User: The target is a STAS domain-containing protein from Micromonospora, possibly just one domain of it: MPVLATCAEIQDPQTIHHAVETMHFLAPLDEARALQAIAAVVPSNGPYASDSLAGDFLMPYLQRLLAEQRHLVLVDLVGVAAFRHLLDVFAAAGNGTALALAYSFADVFR

The starting design is a 64-residue minibinder: MKFIKKLIDFLEKIVGDVTGDDEEEISDEIEEHLEKFLNALAKENFENAFDKLLEFIKIILKKK

Co-folded model of the target and the binder:
Amino acid sequence: MPVLATCAEIQDPQTIHHAVETMHFLAPLDEARALQAIAAVVPSNGPYASDSLAGDFLMPYLQRLLAEQRHLVLVDLVGVAAFRHLLDVFAAAGNGTALALAYSFADVFR
Amino acid sequence: MKFIKKLIDFLEKIVGDVTGDDEEEISDEIEEHLEKFLNALAKENFENAFDKLLEFIKIILKKK
């Protein structure tokens, strides 16, 4: 909690994005762990999610997970939490794709 | 071996993001975690590899 609570001190969206790209590159090795790791590195607050670069990269990834890894993102408790975190962060930043996805799956999270 | 070369390129970008700021202690800690990640990956222990990669990333992000 303290590390994540102080993620506002980690202000370099470029470094966050490089981490995201690396984990995404490795995702075929273990999709569940990759999703977890990506969700962990994307902060709840801060400028990363507001940068169009971040959303343009990650929204296609989340859409691919919905198409190809539905159990991971809709059924597996850990995967659902990671998927939800990413949607919530980008929806809060005003990302239209994230808002549409969050709306479409509101029933799953109930 | 395009996979390994591409992975090293990604890792070098991440390391490059921090190497100008706190070289002494960060460099030792960074090297240790990077080696643990690469060892886990080489053993095809992907669960552990992602755990080690995340630890490595958190160190870099915390120190920026």
């Amino acid at each position: 909690m303290p590390v994540l609570a102080t993620c506002a001190e980690i202000q370099d969206p470029q470094t966050i994005h490089h981490a995201v790209e690396t984990m995404h590159f490795l995702a075929p090795l273990d999709e569940a762990r990759a999703l977890q790791a990506i969700a962990a590195v994307v902060p709840s607050n801060g400028p990363y999610a507001s940068d169009s670069l971040a959303g343009d990269f990650l929204m296609p990834y989340l859409q691919r997970l919905l198409a190809e890894q539905r159990h991971l993102v809709l059924v597996d408790l850990v995967g659902v939490a990671a998927f939800r975190h990413l949607l919530d962060v980008f929806a809060a930043a005003g990302n239209g794709t994230a808002l549409a996805l969050a709306y479409s799956f509101a029933d799953v999270f109930r | 071996m395009k996979f390994i070369k591409k992975l090293i390129d990604f890792l070098e970008k991440i390391v490059g993001d921090v190497t100008g700021d706190d070289e002494e202690e960060i460099s030792d800690e960074i090297e240790e975690h990077l080696e643990k990640f690469l060892n886990a990956l080489a053993k095809e222990n992907f669960e552990n590899a992602f755990d080690k990669l995340l630890e490595f990333i958190k160190i870099i992000l915390k120190k920026k």

How does it sit?

Reply: Mainly its first and third helices lie against a helical, largely hydrophobic target surface. Binder Phe3, Leu7 and Phe50 gather around target Leu26, while binder Glu47 and Lys64 form salt bridges with target Arg33 and Asp12. All structures and binding changes here come from a prediction model's assessment of each interface, not from measurement.

User: What about phenylalanine 46 to methionine, phenylalanine 50 to isoleucine and leucine 54 to glutamate?

Reply: Phe46 touches target Leu29, Phe50 spans target Leu26, Asp30, Arg33 and Ala34, and Leu54 meets target Ala40. The candidate is predicted to impair binding sharply, with no reliable placement. Losing aromatic bulk while adding charge probably disrupts the hydrophobic face.

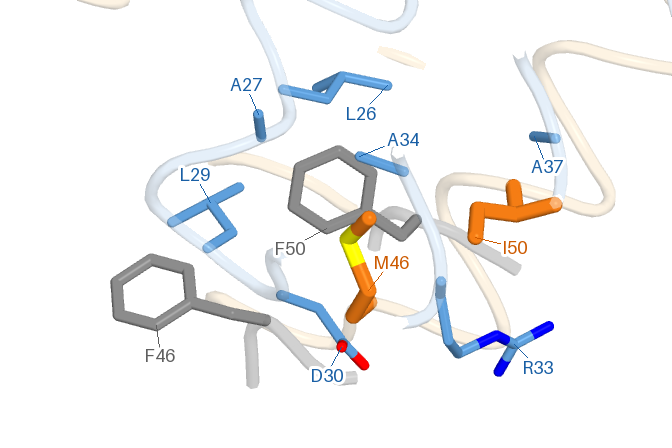
Phenylalanine 50 to isoleucine and phenylalanine 46 to methionine near target Leu26, Leu29 and Arg33, with old side chains gray, new ones orange and target residues blue. The close-ups each come from a single predicted structure, whose polar contacts are dashed; a bond that most other predictions lack is treated as absent in the text.

User: Leucine 7 to phenylalanine, glutamate 47 to alanine and lysine 64 to glycine?

Reply: These hold target Leu26, Arg33 and Asp12, respectively. Predicted binding is severely impaired, and the pose becomes uncertain. Crowding or the removal of salt bridges could be responsible.

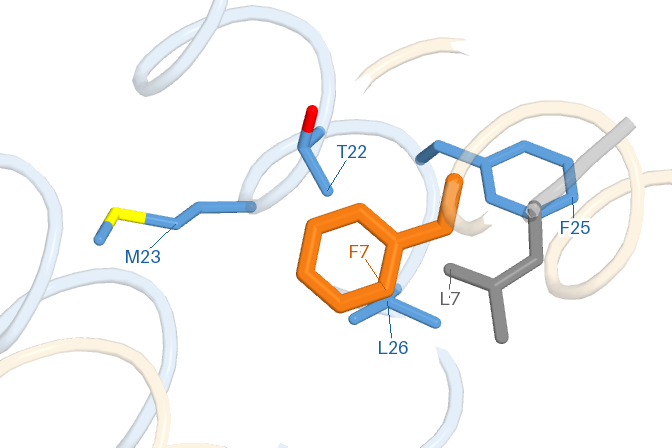
Leucine 7 to phenylalanine, overlaid on the earlier pose, near target Phe25 and Leu26.

User: Aspartate 51 to threonine with isoleucine 57 to glutamine?

Reply: Asp51 grazes target Arg33, and Ile57 nestles against target Ala19, Met23 and Val41. The model predicts greatly impaired binding and cannot settle on a pose. A polar amide probably suits that greasy patch poorly.

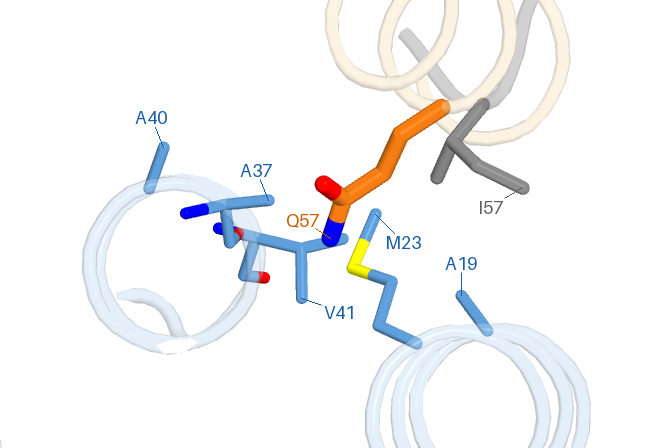
Isoleucine 57 to glutamine, overlaid on the earlier pose, near target Ala19, Met23 and Val41.

User: Phenylalanine 10 to lysine, glutamate 47 to aspartate and leucine 61 to alanine?

Reply: Phe10 lies on target Glu21, Thr22 and Phe25, Glu47 pairs with target Arg33, and Leu61 touches target Thr15. Predicted binding is essentially unchanged. Lys10 retains Thr22 and Phe25, Asp47 keeps the bridge but sits near the like-charged target Asp30, and Ala61 meets target Ile10. These positions seem tolerant, though effects may cancel.

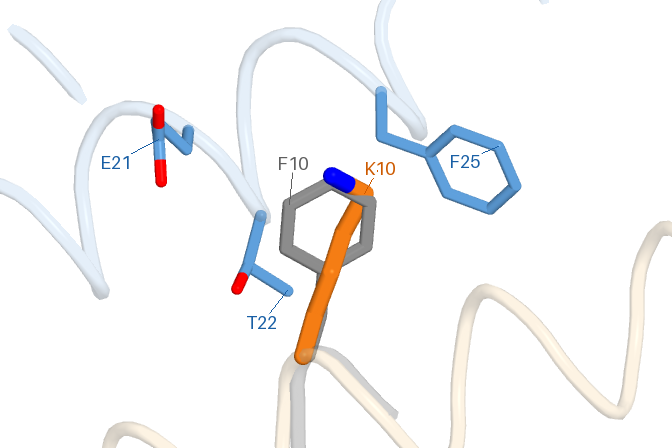
Phenylalanine 10 to lysine beside target Glu21, Thr22 and Phe25.

User: Phenylalanine 10 to histidine with valine 18 to alanine?

Reply: Phe10 covers that same patch, while binder Val18 has no stable target contact. This pair is predicted to improve binding and becomes the current lead. His10 keeps the same partners, and Ala18 stays clear. A more polar ring may suit target Glu21 and Thr22, but neither replacement is tested alone.

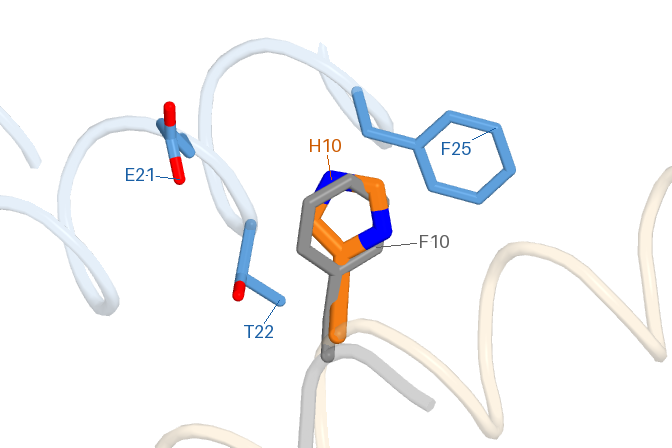
Phenylalanine 10 to histidine beside target Glu21, Thr22 and Phe25.

User: Glutamate 47 to valine, leucine 54 to aspartate and isoleucine 57 to glutamate?

Reply: In the current lead these contact target Arg33, Ala40 and Ala19, respectively. Binding is predicted to be heavily impaired, with no dependable pose. Carboxylates facing nonpolar residues are probably costly, and valine cannot form the salt bridge.

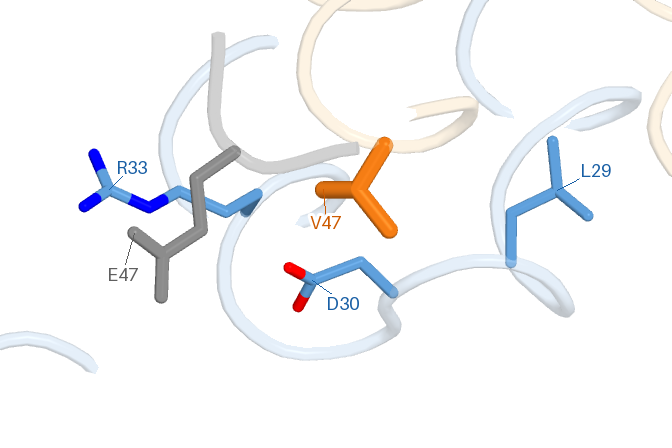
Glutamate 47 to valine, overlaid on the earlier pose, near target Asp30 and Arg33.

User: Histidine 10 to leucine with phenylalanine 37 to lysine?

Reply: His10 rests on target Glu21, Thr22 and Phe25, and Phe37 reaches target Leu26 from the second helix. The prediction is strongly impaired binding, without a trustworthy placement. Since position 10 accepts varied side chains, I suspect the charge introduced beside Leu26.

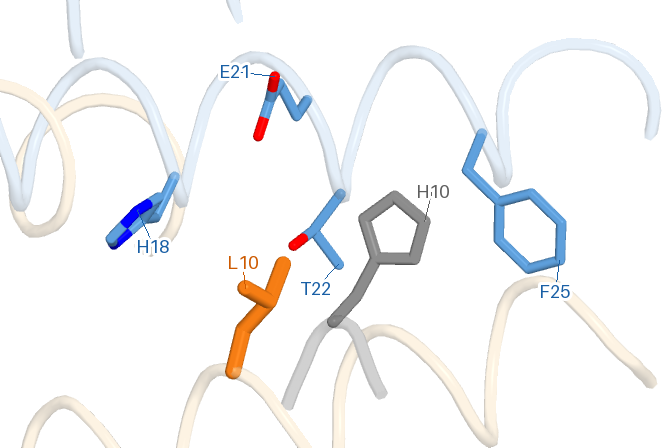
Histidine 10 to leucine, overlaid on the earlier pose, near target Glu21, Thr22 and Phe25.

User: Histidine 10 to lysine, leucine 41 to phenylalanine and lysine 64 to glutamine?

Reply: His10 sits as before, Leu41 only brushes target Leu29, and Lys64 pairs with target Asp12. Together they are predicted to improve binding, making this the current lead. Lys10 lies along target Thr22 and Phe25, Phe41 rests against Leu29, and Gln64 hydrogen-bonds to target Thr15. Fuller packing and the new bond may both help.

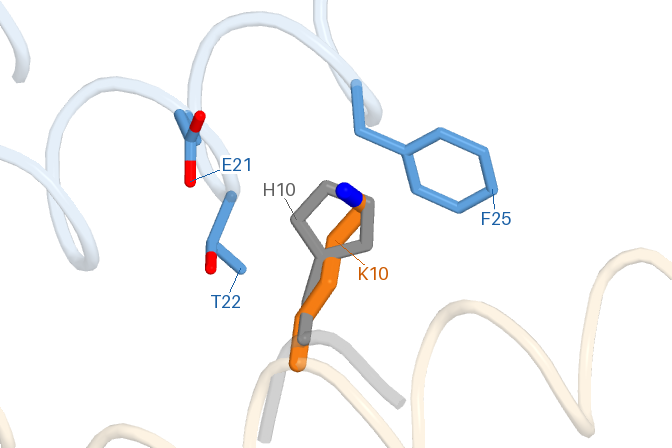
Histidine 10 to lysine beside target Glu21, Thr22 and Phe25.

User: Lysine 6 to glutamine, aspartate 17 to serine and isoleucine 57 to leucine?

Reply: Lys6 leans on target Phe25, Asp17 hydrogen-bonds to target Gln14 and His18, and Ile57 touches target Ala19 and Val41. Predicted binding is markedly impaired. Gln6 keeps Phe25, Ser17 bonds to target Thr15 instead, and Leu57 trades Val41 for target Met23. Either shift could matter.

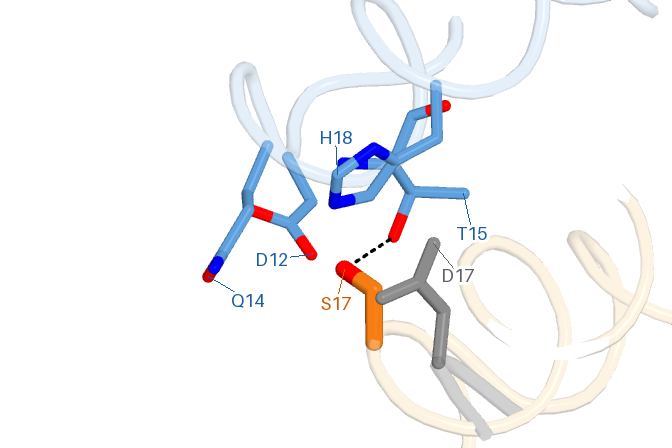
Aspartate 17 to serine near target Gln14, Thr15 and His18.

User: Isoleucine 4 to leucine, glutamate 31 to leucine and alanine 49 to leucine?

Reply: None of the original residues consistently touches the target. The model predicts little change in binding, so the current lead stays. Leu49 skims target Leu26 and Leu29, while binder Phe41 loses Leu29 and binder Glu47 loses target Arg33. That salt bridge may be dispensable.

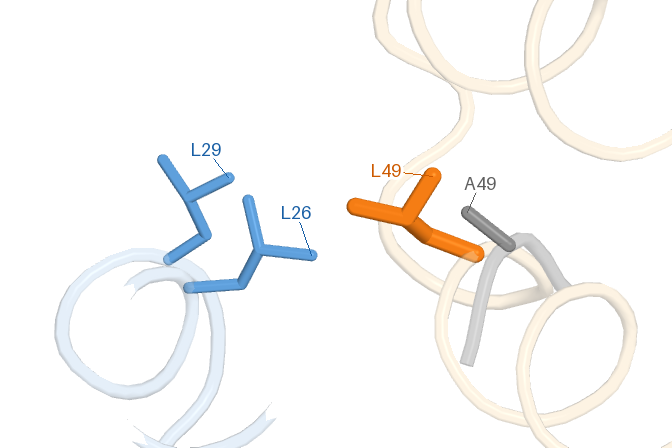
Alanine 49 to leucine near target Leu26 and Leu29.

User: Lysine 6 to isoleucine with phenylalanine 46 to glutamate?

Reply: Lys6 contacts target Phe25, and Phe46 covers target Leu29. These are predicted to impair binding substantially. Ile6 keeps its partner, but Glu46 disengages, and binder Phe50 and Leu53 lose target Met23. Swapping a ring for a charge plausibly loosens the third helix's fit.

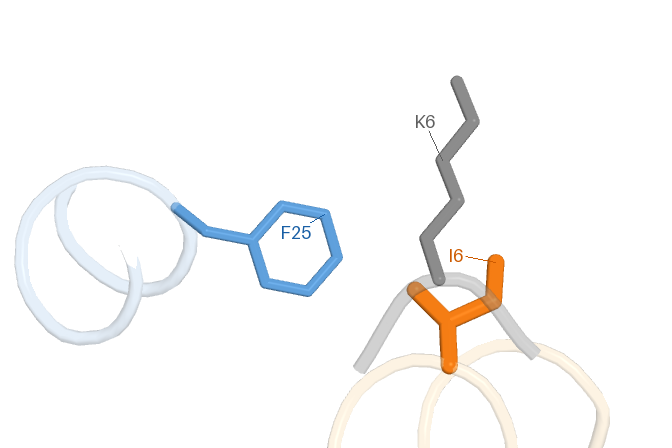
Lysine 6 to isoleucine beside target Phe25.

User: Leucine 54 to glutamine with leucine 61 to alanine?

Reply: Leu54 meets target Ala40, and Leu61 touches target Gln11 and Thr15. The predicted impairment of binding is large. Gln54 shifts to target Ala37, and Ala61 to target Ile10. Ala61 appeared earlier without a net penalty, so the polar residue at 54 is the likelier cause.

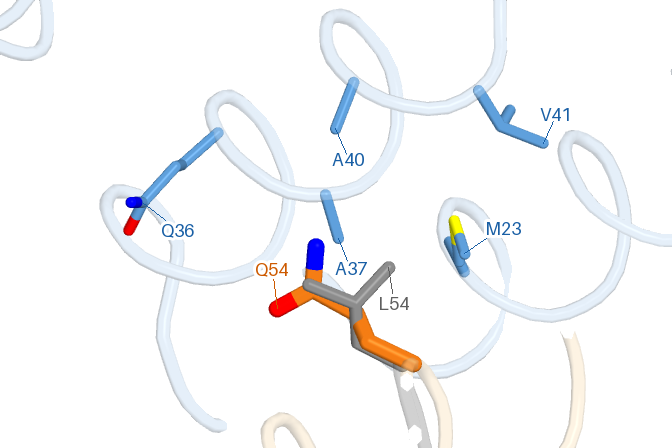
Leucine 54 to glutamine near target Ala37 and Ala40.

User: Aspartate 21 to lysine with isoleucine 57 to leucine?

Reply: Binder Asp21 sits in a loop without lasting target contact, and Ile57 meets target Ala19 and Val41. Binding is predicted to be badly impaired. Leu57 keeps both and adds target Met23, while Lys21 stays clear, so the contacts explain little. Isoleucine's branching may matter, though the charge reversal could too.

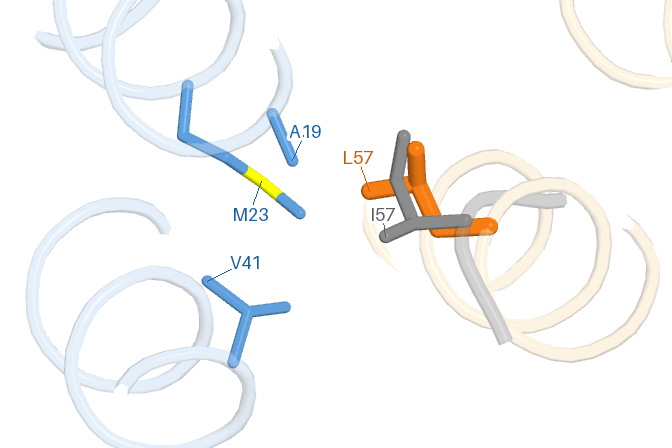
Isoleucine 57 to leucine among target Ala19, Met23 and Val41.

User: Aspartate 17 to serine, phenylalanine 46 to tyrosine and alanine 49 to leucine?

Reply: Asp17 bonds to target Gln14 and His18, Phe46 touches target Leu29, and Ala49 has no steady partner. This candidate is predicted to impair binding considerably. Ser17 bonds to target Thr15 instead, Tyr46 keeps Leu29, and Leu49 grazes it. Binder Glu47 loses its bridge, but that was tolerated earlier with Leu49, pointing toward the serine or the tyrosine's hydroxyl.

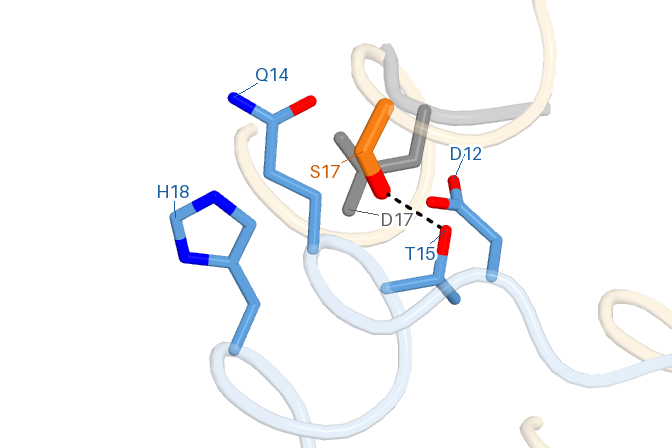
Aspartate 17 to serine beside target Gln14, Thr15 and His18.

User: Phenylalanine 3 to arginine, leucine 11 to alanine and lysine 13 to asparagine?

Reply: Phe3 covers target Phe25 and Leu26, Leu11 lightly touches target Thr22, and Lys13 lies against target His18. The model predicts drastically impaired binding and finds no convincing pose. Arginine probably suits the hydrophobic patch poorly, and the smaller residues may weaken the first helix's packing.

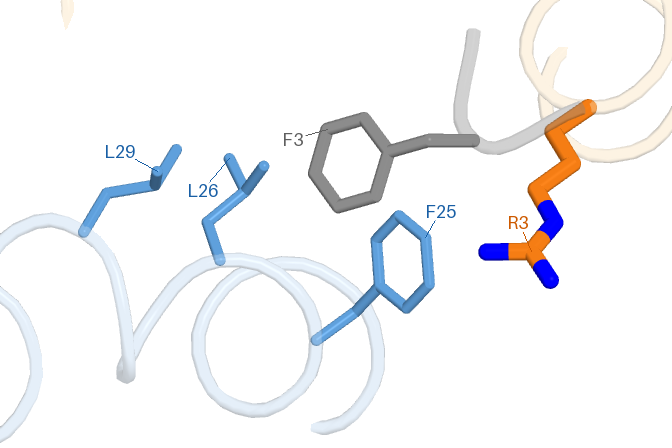
Phenylalanine 3 to arginine, overlaid on the earlier pose, near target Phe25 and Leu26.

User: Aspartate 17 to serine with isoleucine 57 to leucine?

Reply: Asp17 bonds to target Gln14 and His18, and Ile57 contacts target Ala19 and Val41. Predicted binding is greatly impaired. Leu57 adds target Met23, and Ser17 bonds to target Thr15, while binder Gln64 loses its own bond there. Each replacement appears only in poorly faring candidates, so both are suspect, though neither is isolated.

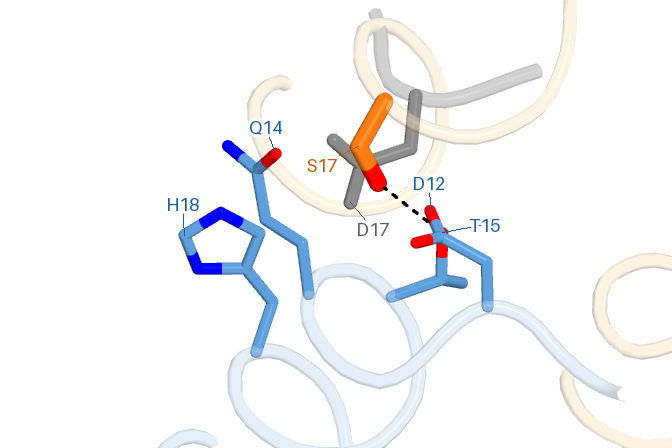
Aspartate 17 to serine with target Gln14, Thr15 and His18.

User: Which design comes out best, and what does this target want?

Reply: The best is the current lead, carrying Lys10, Ala18, Phe41 and Gln64: MKFIKKLIDKLEKIVGDATGDDEEEISDEIEEHLEKFLNAFAKENFENAFDKLLEFIKIILKKQ

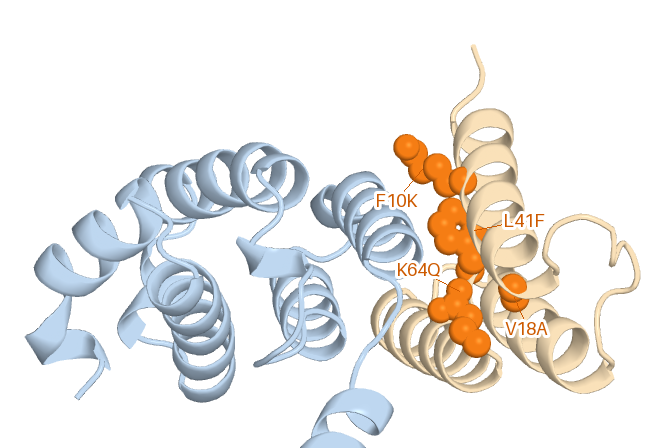
The final complex, with the target pale blue, the binder pale orange and side chains that differ from the start as orange spheres.

It is predicted to improve binding greatly over the start, with a confidently modelled interface. Because replacements come in groups, individual preferences remain inferences.

The predictions favor a continuous hydrophobic face: binder Phe3, Leu7, Phe37 and Phe50 around target Leu26, Phe41 and Phe46 on target Leu29, Leu53 on target Met23, Leu54 on target Ala40, and Ile57 against target Ala19 and Val41.

At the rim, they favor binder histidine or lysine at 10, Asp17 bonding to target Gln14 and His18, and Gln64 bonding to target Thr15. Binder Glu47 pairs with target Arg33, though that bridge seems less essential.

The predictions argue against charged or polar side chains at binder positions 3, 37, 46, 54 and 57, and against serine at 17 or even the conservative leucine at 57.